# Antibody Fv variants against the MarR/EmrR family regulator EmrR

A lysine in a loop of the target, the DNA-binding transcriptional regulator EmrR, is surrounded by four heavy-chain residues of the starting antibody Fv. All structures and binding changes here come from computational prediction, and none is measured.

Target sequence: MKLNHDCVRACMLYLEENLDMKSRINLVGVHLKGYSDDDVLYSFIKLSEAGFINGKPQPAGNNPAYVFMTTSITYEGHKFIDSVRDDKVWSATKKISSKVKSISIEMLTTIATNVLTKMLLG

Starting Fv: VH: EVKLEESGAELVRPGASVTLSCAASGYDITDASMHWVKQPPVGGLEWIGTLRPHDGKPAYNQNFKGRATLTADKSSSTAYMELRSLTSEDSAVYYCTRKRYWDPKTSSRNYLDYWGQGTSVTVSS VL: DIQMTQSPSSLSASLGGKVTITCQSSQDIYNHLGWYQHKPGKGPRLLIHYTYRLQPDIPSRFSGSGSGRDYSFSISNLEPEDTATYYCLQYLLQPLTFGAGTKLELK

A model of the two together, with the target as the first chain:
Amino acid sequence: MKLNHDCVRACMLYLEENLDMKSRINLVGVHLKGYSDDDVLYSFIKLSEAGFINGKPQPAGNNPAYVFMTTSITYEGHKFIDSVRDDKVWSATKKISSKVKSISIEMLTTIATNVLTKMLLG
Amino acid sequence: EVKLEESGAELVRPGASVTLSCAASGYDITDASMHWVKQPPVGGLEWIGTLRPHDGKPAYNQNFKGRATLTADKSSSTAYMELRSLTSEDSAVYYCTRKRYWDPKTSSRNYLDYWGQGTSVTVSS
Amino acid sequence: DIQMTQSPSSLSASLGGKVTITCQSSQDIYNHLGWYQHKPGKGPRLLIHYTYRLQPDIPSRFSGSGSGRDYSFSISNLEPEDTATYYCLQYLLQPLTFGAGTKLELK
């Protein structure tokens, strides 16, 4: 499966809104408007692997049903969210990143940070 | 102003089939999954299954798999449940209810937040 | 499947009083639990999601708490319109499962 960067951003925005200090969220079964369940789950798995959120998929009890609990967004995850939250920054980031065939989440973060910095410094 | 308007009461014979409808207004039905719930005369609520209209893939409670079929028609904003091979145990009130997909612009986190008024099905010989 | 054990099955209470209803799940549901009010002739009404998060327009005299397998729902300062049947729902895993319900009557 290819990683959908818009879906990755939506996943992080979902967690920022829905996690609090007391909560744990089962990421299996999260439904985001405009994305398939496979894209959403794949995005959460890759975000965990990249160190943006904690948790990983695990079997639930004696059934093979999956549970993927997360409790927090990491510091690196917050840096990503802060750089891509603004729709204008994100749109500009995607325009810049489309000039190359493929780009990592890390490079997207770098581009988005640079776009945000330029907008703030005027 | 979200409304789920269910079809009217049904009286049917054992062995027959029935199709119940749930007309949605106040939102785009492709932005939510539709769930169906059974309330028998005695006892509590039992989840039947769900359908995601955007990809048409249902999931069913094992107790209803093979007898229930969930569908939706986007053009009429209506969800349907067909129950087949009815017995007296199927006499119940049936509800439709939705689970809204999360969207950063609307910030929706509710689970099964709007329900229809229920459709009474009576199975008698 | 996750079983939900709701108690009590019925309650009688006085206006202005307080009641507490409990649900116990057969396994940890990580606070993935909702509380519903159901009146005859109407569909259920969602009051609380994620154990403690009130829906908009639900008065703060309704509250929820709990963790793990043990969850509670309370109504304080009871009003006549609170006469209803109340259900818990777990939504961690499919099939979604409800408690058996608690019928509340005011004297």
């Amino acid at each position: 499966m290819k990683l959908n960067h818009d879906c990755v951003r939506a996943c992080m925005l979902y967690l920022e809104e829905n996690l609090d200090m007391k909560s744990r969220i089962n990421l299996v079964g999260v439904h985001l408007k405009g994305y398939s369940d496979d894209d959403v789950l794949y995005s959460f798995i890759k975000l965990s692997e990249a160190g943006f959120i904690n948790g990983k998929p695990q079997p639930a009890g004696n059934n093979p049903a999956y549970v993927f609990m997360t409790t927090s967004i990491t510091y690196e995850g917050h840096k990503f969210i802060d750089s891509v939250r603004d729709d204008k920054v994100w749109s500009a980031t995607k325009k810049i990143s489309s000039k190359v065939k493929s780009i990592s989440i890390e490079m997207l973060t770098t581009i988005a940070t640079n776009v945000l910095t330029k907008m703030l410094l005027g | 102003e979200v409304k789920l308007e269910e079809s009217g009461a049904e009286l049917v014979r054992p062995g027959a089939s029935v199709t119940l409808s749930c007309a949605a207004s106040g939102y785009d039905i492709t932005d939510a999954s539709m769930h169906w719930v059974k309330q028998p005369p005695v006892g509590g609520l039992e989840w039947i299954g769900t359908l995601r209209p955007h990809d048409g893939k249902p999931a069913y409670n094992q107790n209803f798999k093979g007898r229930a079929t969930l569908t939706a028609d986007k053009s009429s904003s209506t969800a349907y449940m067909e129950l087949r091979s009815l017995t007296s145990e199927d006499s119940a009130v049936y509800y439709c209810t939705r689970k809204r997909y999360w969207d950063p612009k609307t910030s929706s986190r509710n689970y099964l937040d709007y329900w229809g008024q229920g459709t009474s099905v009576t199975v008698s010989s | 499947d996750i079983q939900m054990t709701q108690s009590p099955s019925s309650l009688s209470a006085s206006l202005g009083g307080k009641v507490t209803i409990t649900c116990q799940s057969s396994q940890d549901i990580y606070n993935h639990l909702g509380w519903y009010q159901h009146k005859p002739g109407k569909g259920p009404r969602l009051l609380i999601h994620y154990t403690y998060r009130l829906q908009p327009d639900i008065p703060s005299r309704f509250s929820g708490s709990g963790s793990g397998r043990d969850y509670s729902f309370s109504i304080s300062n009871l009003e006549p319109e609170d006469t209803a049947t109340y259900y818990c729902l777990q939504y961690l895993l499919q099939p979604l499962t409800f408690g058996a319900g608690t019928k509340l009557e005011l004297k």

Binder residues are marked heavy or light and are numbered sequentially along each chain, not by an antibody scheme.

That lysine, target Lys33, forms a salt bridge with heavy Asp31 and lies against heavy Tyr101 and Asp103. Heavy Trp102 makes backbone hydrogen bonds with it and with target His31. The light chain mainly covers the target loop from Asp20 to Asn26, along with target Val67 and Met69.

1. Putting threonine in place of heavy Asp28 should leave predicted binding about the same. Neither side chain has a lasting target contact from this CDR-H1 position, which may be why the charge matters little. The starting design remains the baseline, the best design so far, on which each new variant is built.

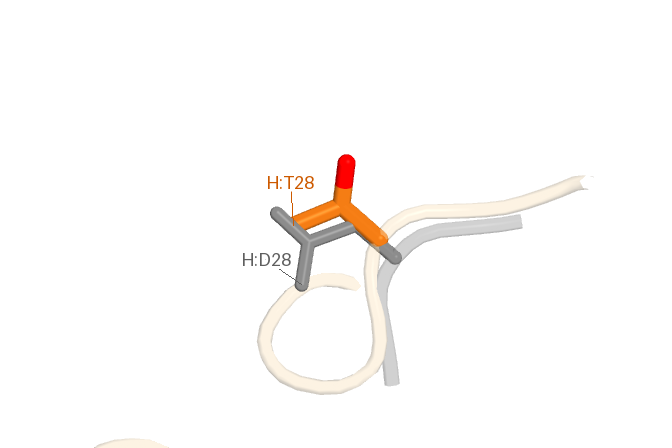
Threonine (orange) in place of heavy Asp28 (gray), with no target residue (blue in other views) near enough to appear. In every panel, a dashed line is a polar contact in that particular model; the text goes by what most predictions agree on, which may be fewer bonds.

2. The variant with aspartate in place of light Leu93 is predicted to bind far less strongly than the baseline. The CDR-L3 leucine rests against target Val67, whereas the variant cannot be placed reliably on the target. A charge is plausibly a poor partner for that nonpolar side chain. Leucine stays.

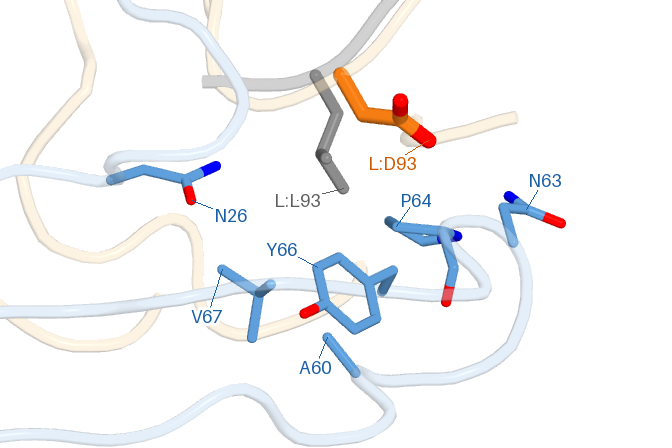
Aspartate in place of light Leu93, with target Asn26, Asn63, Tyr66 and Val67.

3. Given glutamate in place of light Gln94, the variant is expected to surpass the baseline in binding. The CDR-L3 glutamine has no stable contact, and glutamate only grazes target Asn63. Elsewhere, heavy His54 gains packing against target Tyr35 and Ser36, and heavy Lys99 against target His31. The local contacts do not explain the gain, which may be indirect. This variant becomes the baseline.

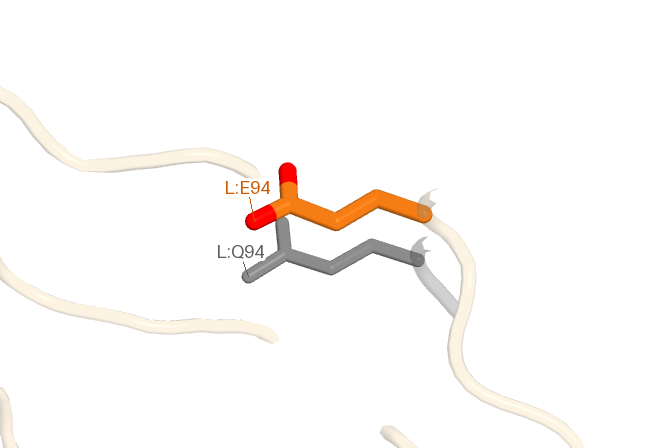
Glutamate in place of light Gln94, with no target residue close enough to draw.

4. Introducing alanine in place of light His32 and threonine in place of light Tyr52 should weaken predicted binding. The CDR-L1 histidine lies against target Ile25 and Asn26 and hydrogen-bonds to the latter's backbone, while the CDR-L2 tyrosine skims target Asp20, Lys22 and Ser23. Neither smaller replacement holds a contact. Hydrogen bonds from heavy Trp102 to target Glu17 and from light Leu92 to target Asn26 also disappear. The histidine looks the greater loss, but the swaps are not tested separately. Both are dropped.

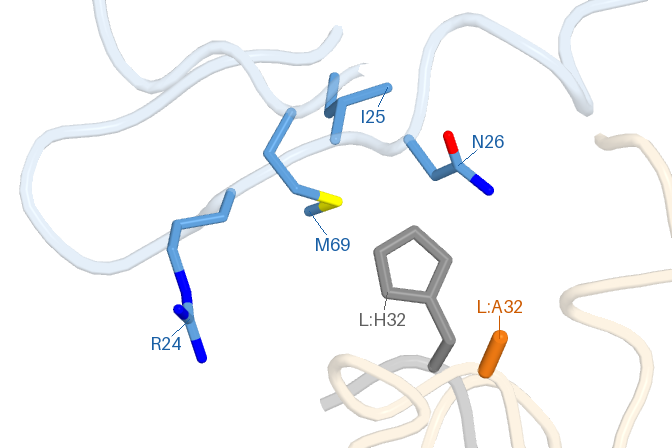
Alanine in place of light His32, with target Arg24, Ile25, Asn26 and Met69.

5. With phenylalanine in place of heavy Tyr101 and arginine in place of light Tyr30, the modelled variant seems to bind less strongly than the baseline. Heavy Tyr101, in CDR-H3, lies along target His31, Leu32 and Lys33 and hydrogen-bonds to target Asp37. Light Tyr30, in CDR-L1, touches target Met69. The variant docks differently, with phenylalanine against target Val28 and arginine making a hydrogen bond to target Ser36 and a salt bridge to target Asp39. Neither swap can be blamed alone, and neither is kept.

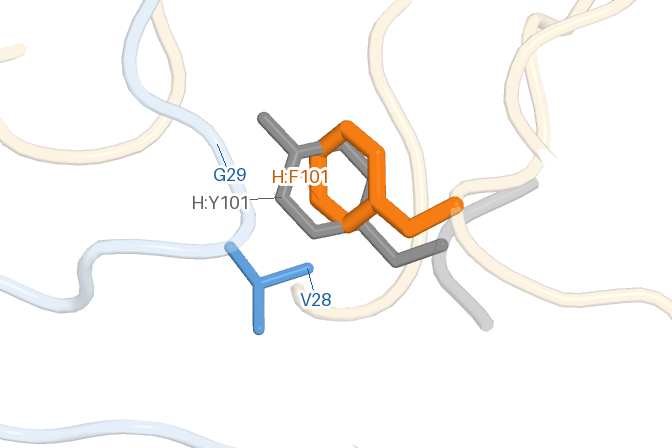
Phenylalanine in place of heavy Tyr101 near target Val28 and Gly29, with the old binder overlaid on the new pose.

6. Given leucine in place of heavy Tyr101, the variant is expected to fall short of the baseline. Leucine still meets target His31 and Lys33, but loses target Leu32 and cannot hydrogen-bond to target Asp37. A salt bridge between heavy Asp103 and target Lys33 also goes. Nonpolar bulk alone appears insufficient here, and tyrosine stays.

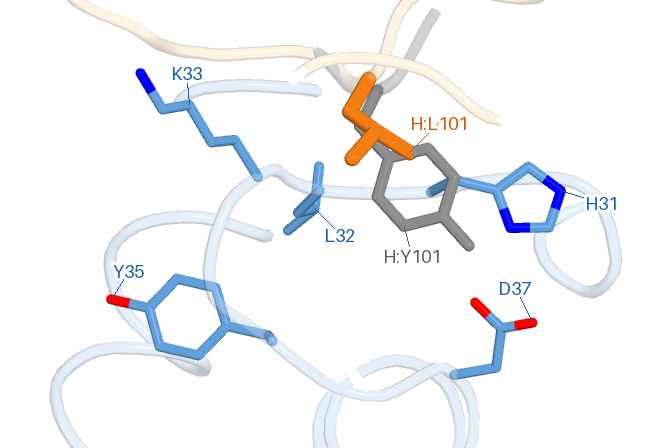
Leucine in place of heavy Tyr101, with target His31, Leu32, Lys33 and Asp37.

7. Putting tyrosine in place of heavy His54 and proline in place of light Leu92 should tighten predicted binding. In CDR-H2, tyrosine keeps the histidine's packing on target Gly34, Tyr35 and Ser36, reaches target Lys33, and adds a hydrogen bond to the target Gly34 backbone. In CDR-L3, proline stays against target Asn26 but gives up the backbone hydrogen bond to it, and trades target Val67 for Gly29.

Elsewhere, heavy Tyr111 takes over from heavy Asn110 at target His31, heavy Arg109 meets target Asn18, and heavy Trp102 loses its hydrogen bond to target Glu17. The larger ring's fuller coverage of the loop may help, though the credit belongs to the pair. Both swaps enter the baseline.

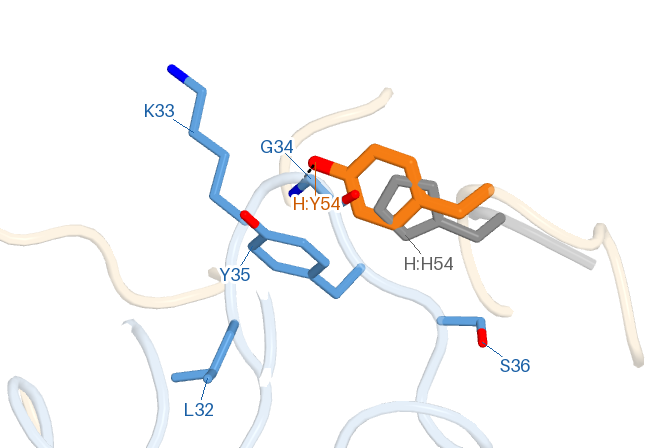
Tyrosine in place of heavy His54, with target Lys33, Gly34, Tyr35 and Ser36.

8. The variant with leucine in place of heavy Tyr101 and asparagine in place of heavy Thr106 is predicted to bind less strongly than the baseline. Leucine again loses target Leu32 and Asp37, while neither residue at heavy 106 engages the target. Heavy Pro104 gains contact with target Leu13, but heavy Arg109 leaves target Asn18 and heavy Tyr111 loses its hydrogen bond to target His31. Variant 6 suggests that the leucine is enough to account for the decline. Both swaps are discarded.

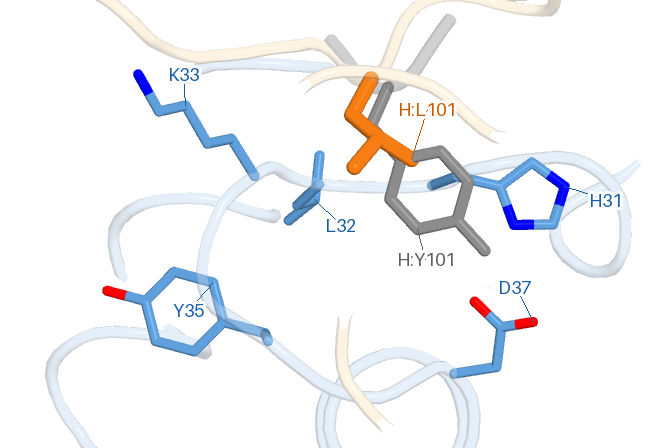
Leucine in place of heavy Tyr101, beside target His31, Leu32, Lys33, Tyr35 and Asp37.

9. Given phenylalanine in place of heavy Tyr101 on its own, the variant is expected to fall far short of the baseline. The ring keeps its packing along target His31, Leu32 and Lys33, and heavy Trp102 even regains its hydrogen bond to target Glu17. The bond to target Asp37 is missing, however, which points to the tyrosine hydroxyl as an important part of the interface. The baseline stands.

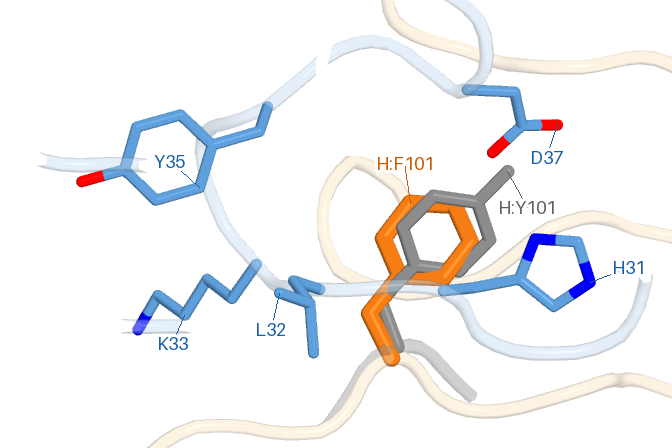
Phenylalanine in place of heavy Tyr101, with target His31, Leu32, Lys33 and Asp37.

10. Introducing glutamate in place of heavy Tyr54 and phenylalanine in place of light Pro92 should make predicted binding much weaker. Glutamate hydrogen-bonds to target His31 and the Gly34 backbone, but the ring's packing from target Lys33 to Ser36 is gone. Phenylalanine meets target Asn26, Val67 and Met69, leaving Gly29. The pose shifts, and heavy Arg52 moves its packing from target Asp37 to His31. Lost aromatic coverage, added light-chain bulk or both could be responsible. Neither swap is kept.

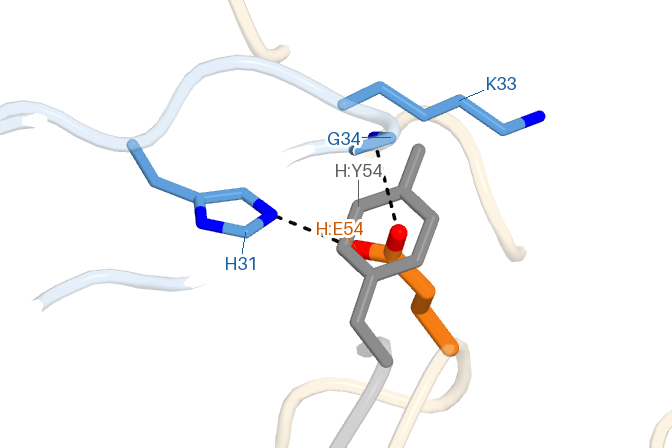
Glutamate in place of heavy Tyr54 near target His31, Lys33 and Gly34, with the old binder overlaid on the new pose.

11. With threonine in place of heavy Tyr101, the modelled variant seems to bind far less strongly than the baseline. Threonine touches target His31, Leu32 and Lys33, but makes no bond to target Asp37, presumably because its hydroxyl sits on too short a side chain. Heavy Asn110 replaces heavy Tyr111 in hydrogen-bonding to target His31, and heavy Arg109 leaves target Asn18. Tyrosine is retained.

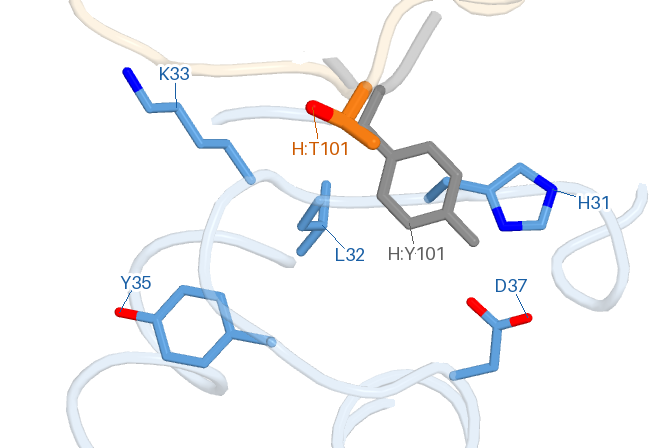
Threonine in place of heavy Tyr101, with target His31, Leu32, Lys33 and Asp37.

12. Given threonine in place of heavy Ser33, binding is expected to fall far below the baseline. Neither residue contacts the target steadily from this CDR-H1 position. Yet heavy Tyr101 loses its bond to target Asp37 and heavy Tyr111 its packing on target His31, while light Gln27 gains a hydrogen bond to target Tyr66. The extra methyl group may disturb the seating of CDR-H3. Serine stays.

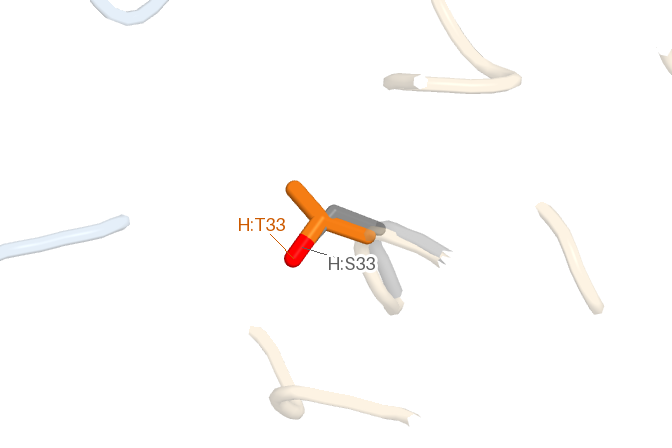
Threonine in place of heavy Ser33, with no target residue near enough to show.

13. Putting isoleucine in place of heavy Lys99 should make predicted binding tighter. Lysine, at the base of CDR-H3, leans on target His31, which isoleucine only brushes. Heavy Asn110 now packs against that histidine and hydrogen-bonds to its backbone, while heavy Tyr111 leaves it and heavy Arg109 leaves target Asn18. A compact, uncharged side chain may let the loop settle better, since its own contact does not explain the gain. The swap joins the baseline.

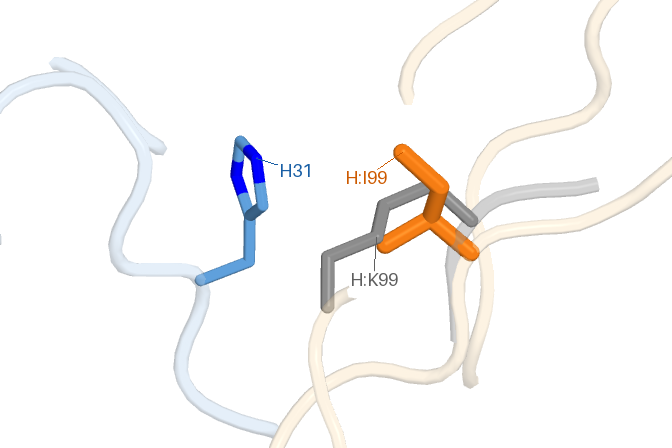
Isoleucine in place of heavy Lys99, with target His31.

14. The variant with phenylalanine in place of heavy Trp102 is predicted to bind far less strongly than the baseline. Both CDR-H3 rings sit against target Leu13, Tyr14, Glu17 and Leu32, and the backbone hydrogen bonds persist. Heavy Asp103 gains a salt bridge to target Lys33, while heavy Arg52 loses packing on target Asp37. These changes hardly explain so large a drop, though the smaller ring may fill the space between helix and loop less completely. Tryptophan stays.

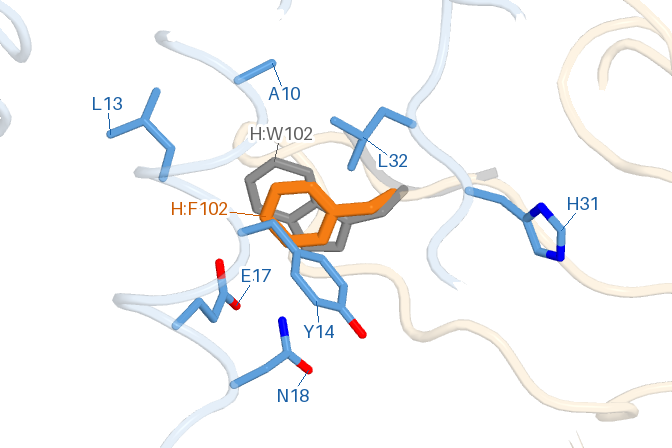
Phenylalanine in place of heavy Trp102, with target Leu13, Tyr14, Glu17 and Leu32.

15. Given phenylalanine in place of heavy Tyr101, now alongside heavy Ile99, the variant is expected to fall short of the baseline. Once more the ring's packing survives and the bond to target Asp37 does not. Heavy Arg52 and Tyr54 also lose packing on target Asp37 and Lys33, respectively. A new hydrogen bond from heavy Arg109 to target Asn18 apparently fails to compensate, and the swap is dropped.

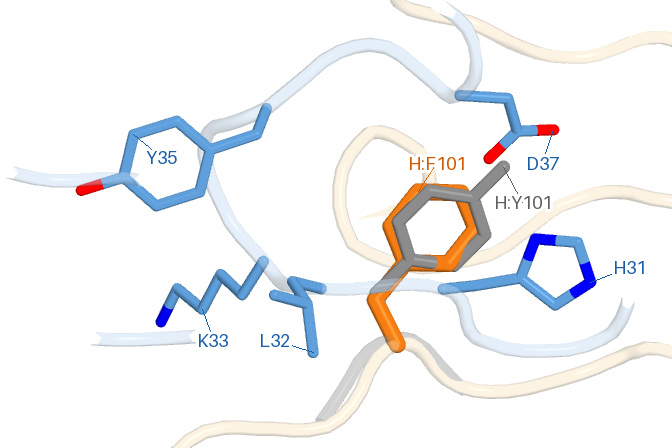
Phenylalanine in place of heavy Tyr101, beside target His31, Leu32, Lys33, Tyr35 and Asp37.

16. Introducing asparagine in place of heavy Asp55 and lysine in place of light Pro92 should greatly weaken predicted binding. Asparagine removes a CDR-H2 negative charge close to target Asp38, but only skims target Ser36, where aspartate packs. Lysine makes a backbone hydrogen bond to target Asn26 but loses the proline's packing on target Asn26 and Gly29. Heavy Asn110 also stops packing on target His31. These losses may outweigh any relief of repulsion, though each swap's share is unknown. Neither is kept.

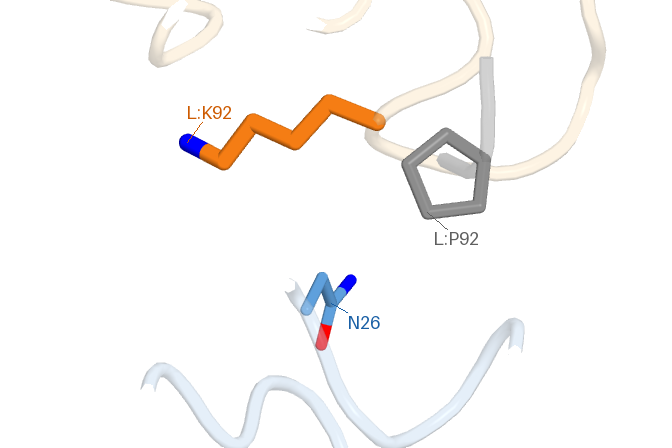
Lysine in place of light Pro92 near target Asn26, with the old binder overlaid on the new pose.

The best design is variant 13, carrying heavy Tyr54 and Ile99 with light Pro92 and Glu94. Its interface is modelled with confidence, and it is predicted to bind far better than the starting Fv.

Final Fv: VH: EVKLEESGAELVRPGASVTLSCAASGYDITDASMHWVKQPPVGGLEWIGTLRPYDGKPAYNQNFKGRATLTADKSSSTAYMELRSLTSEDSAVYYCTRIRYWDPKTSSRNYLDYWGQGTSVTVSS VL: DIQMTQSPSSLSASLGGKVTITCQSSQDIYNHLGWYQHKPGKGPRLLIHYTYRLQPDIPSRFSGSGSGRDYSFSISNLEPEDTATYYCLQYPLEPLTFGAGTKLELK

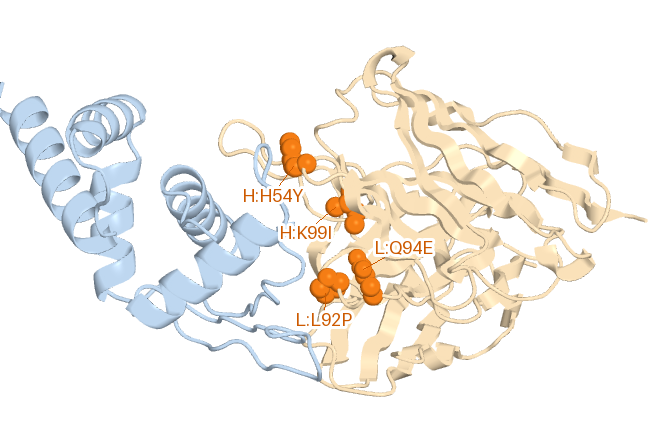
The final complex, with the target pale blue, the binder pale orange and the changed side chains as orange spheres.

The predictions favor large aromatic side chains around the target stretch from His31 to Asp37. Heavy 101 does best as tyrosine, whose hydroxyl reaches target Asp37, and heavy 102 as tryptophan, set between that stretch and the neighboring helix. Salt bridges from heavy Asp31 to target Lys33 and from heavy Arg52 to target Asp37 accompany them. Heavy Tyr54 and light Pro92 are favored as a pair, while heavy Ile99 and light Glu94 appear to help indirectly.

The predictions argue against shrinking heavy Trp102, removing or shortening the reach of the heavy Tyr101 hydroxyl, branching the side chain at heavy Ser33, putting aspartate at light 93, or trimming light His32 and Tyr52 together. Both paired swaps that replace light Pro92 with a larger residue are also strongly disfavored.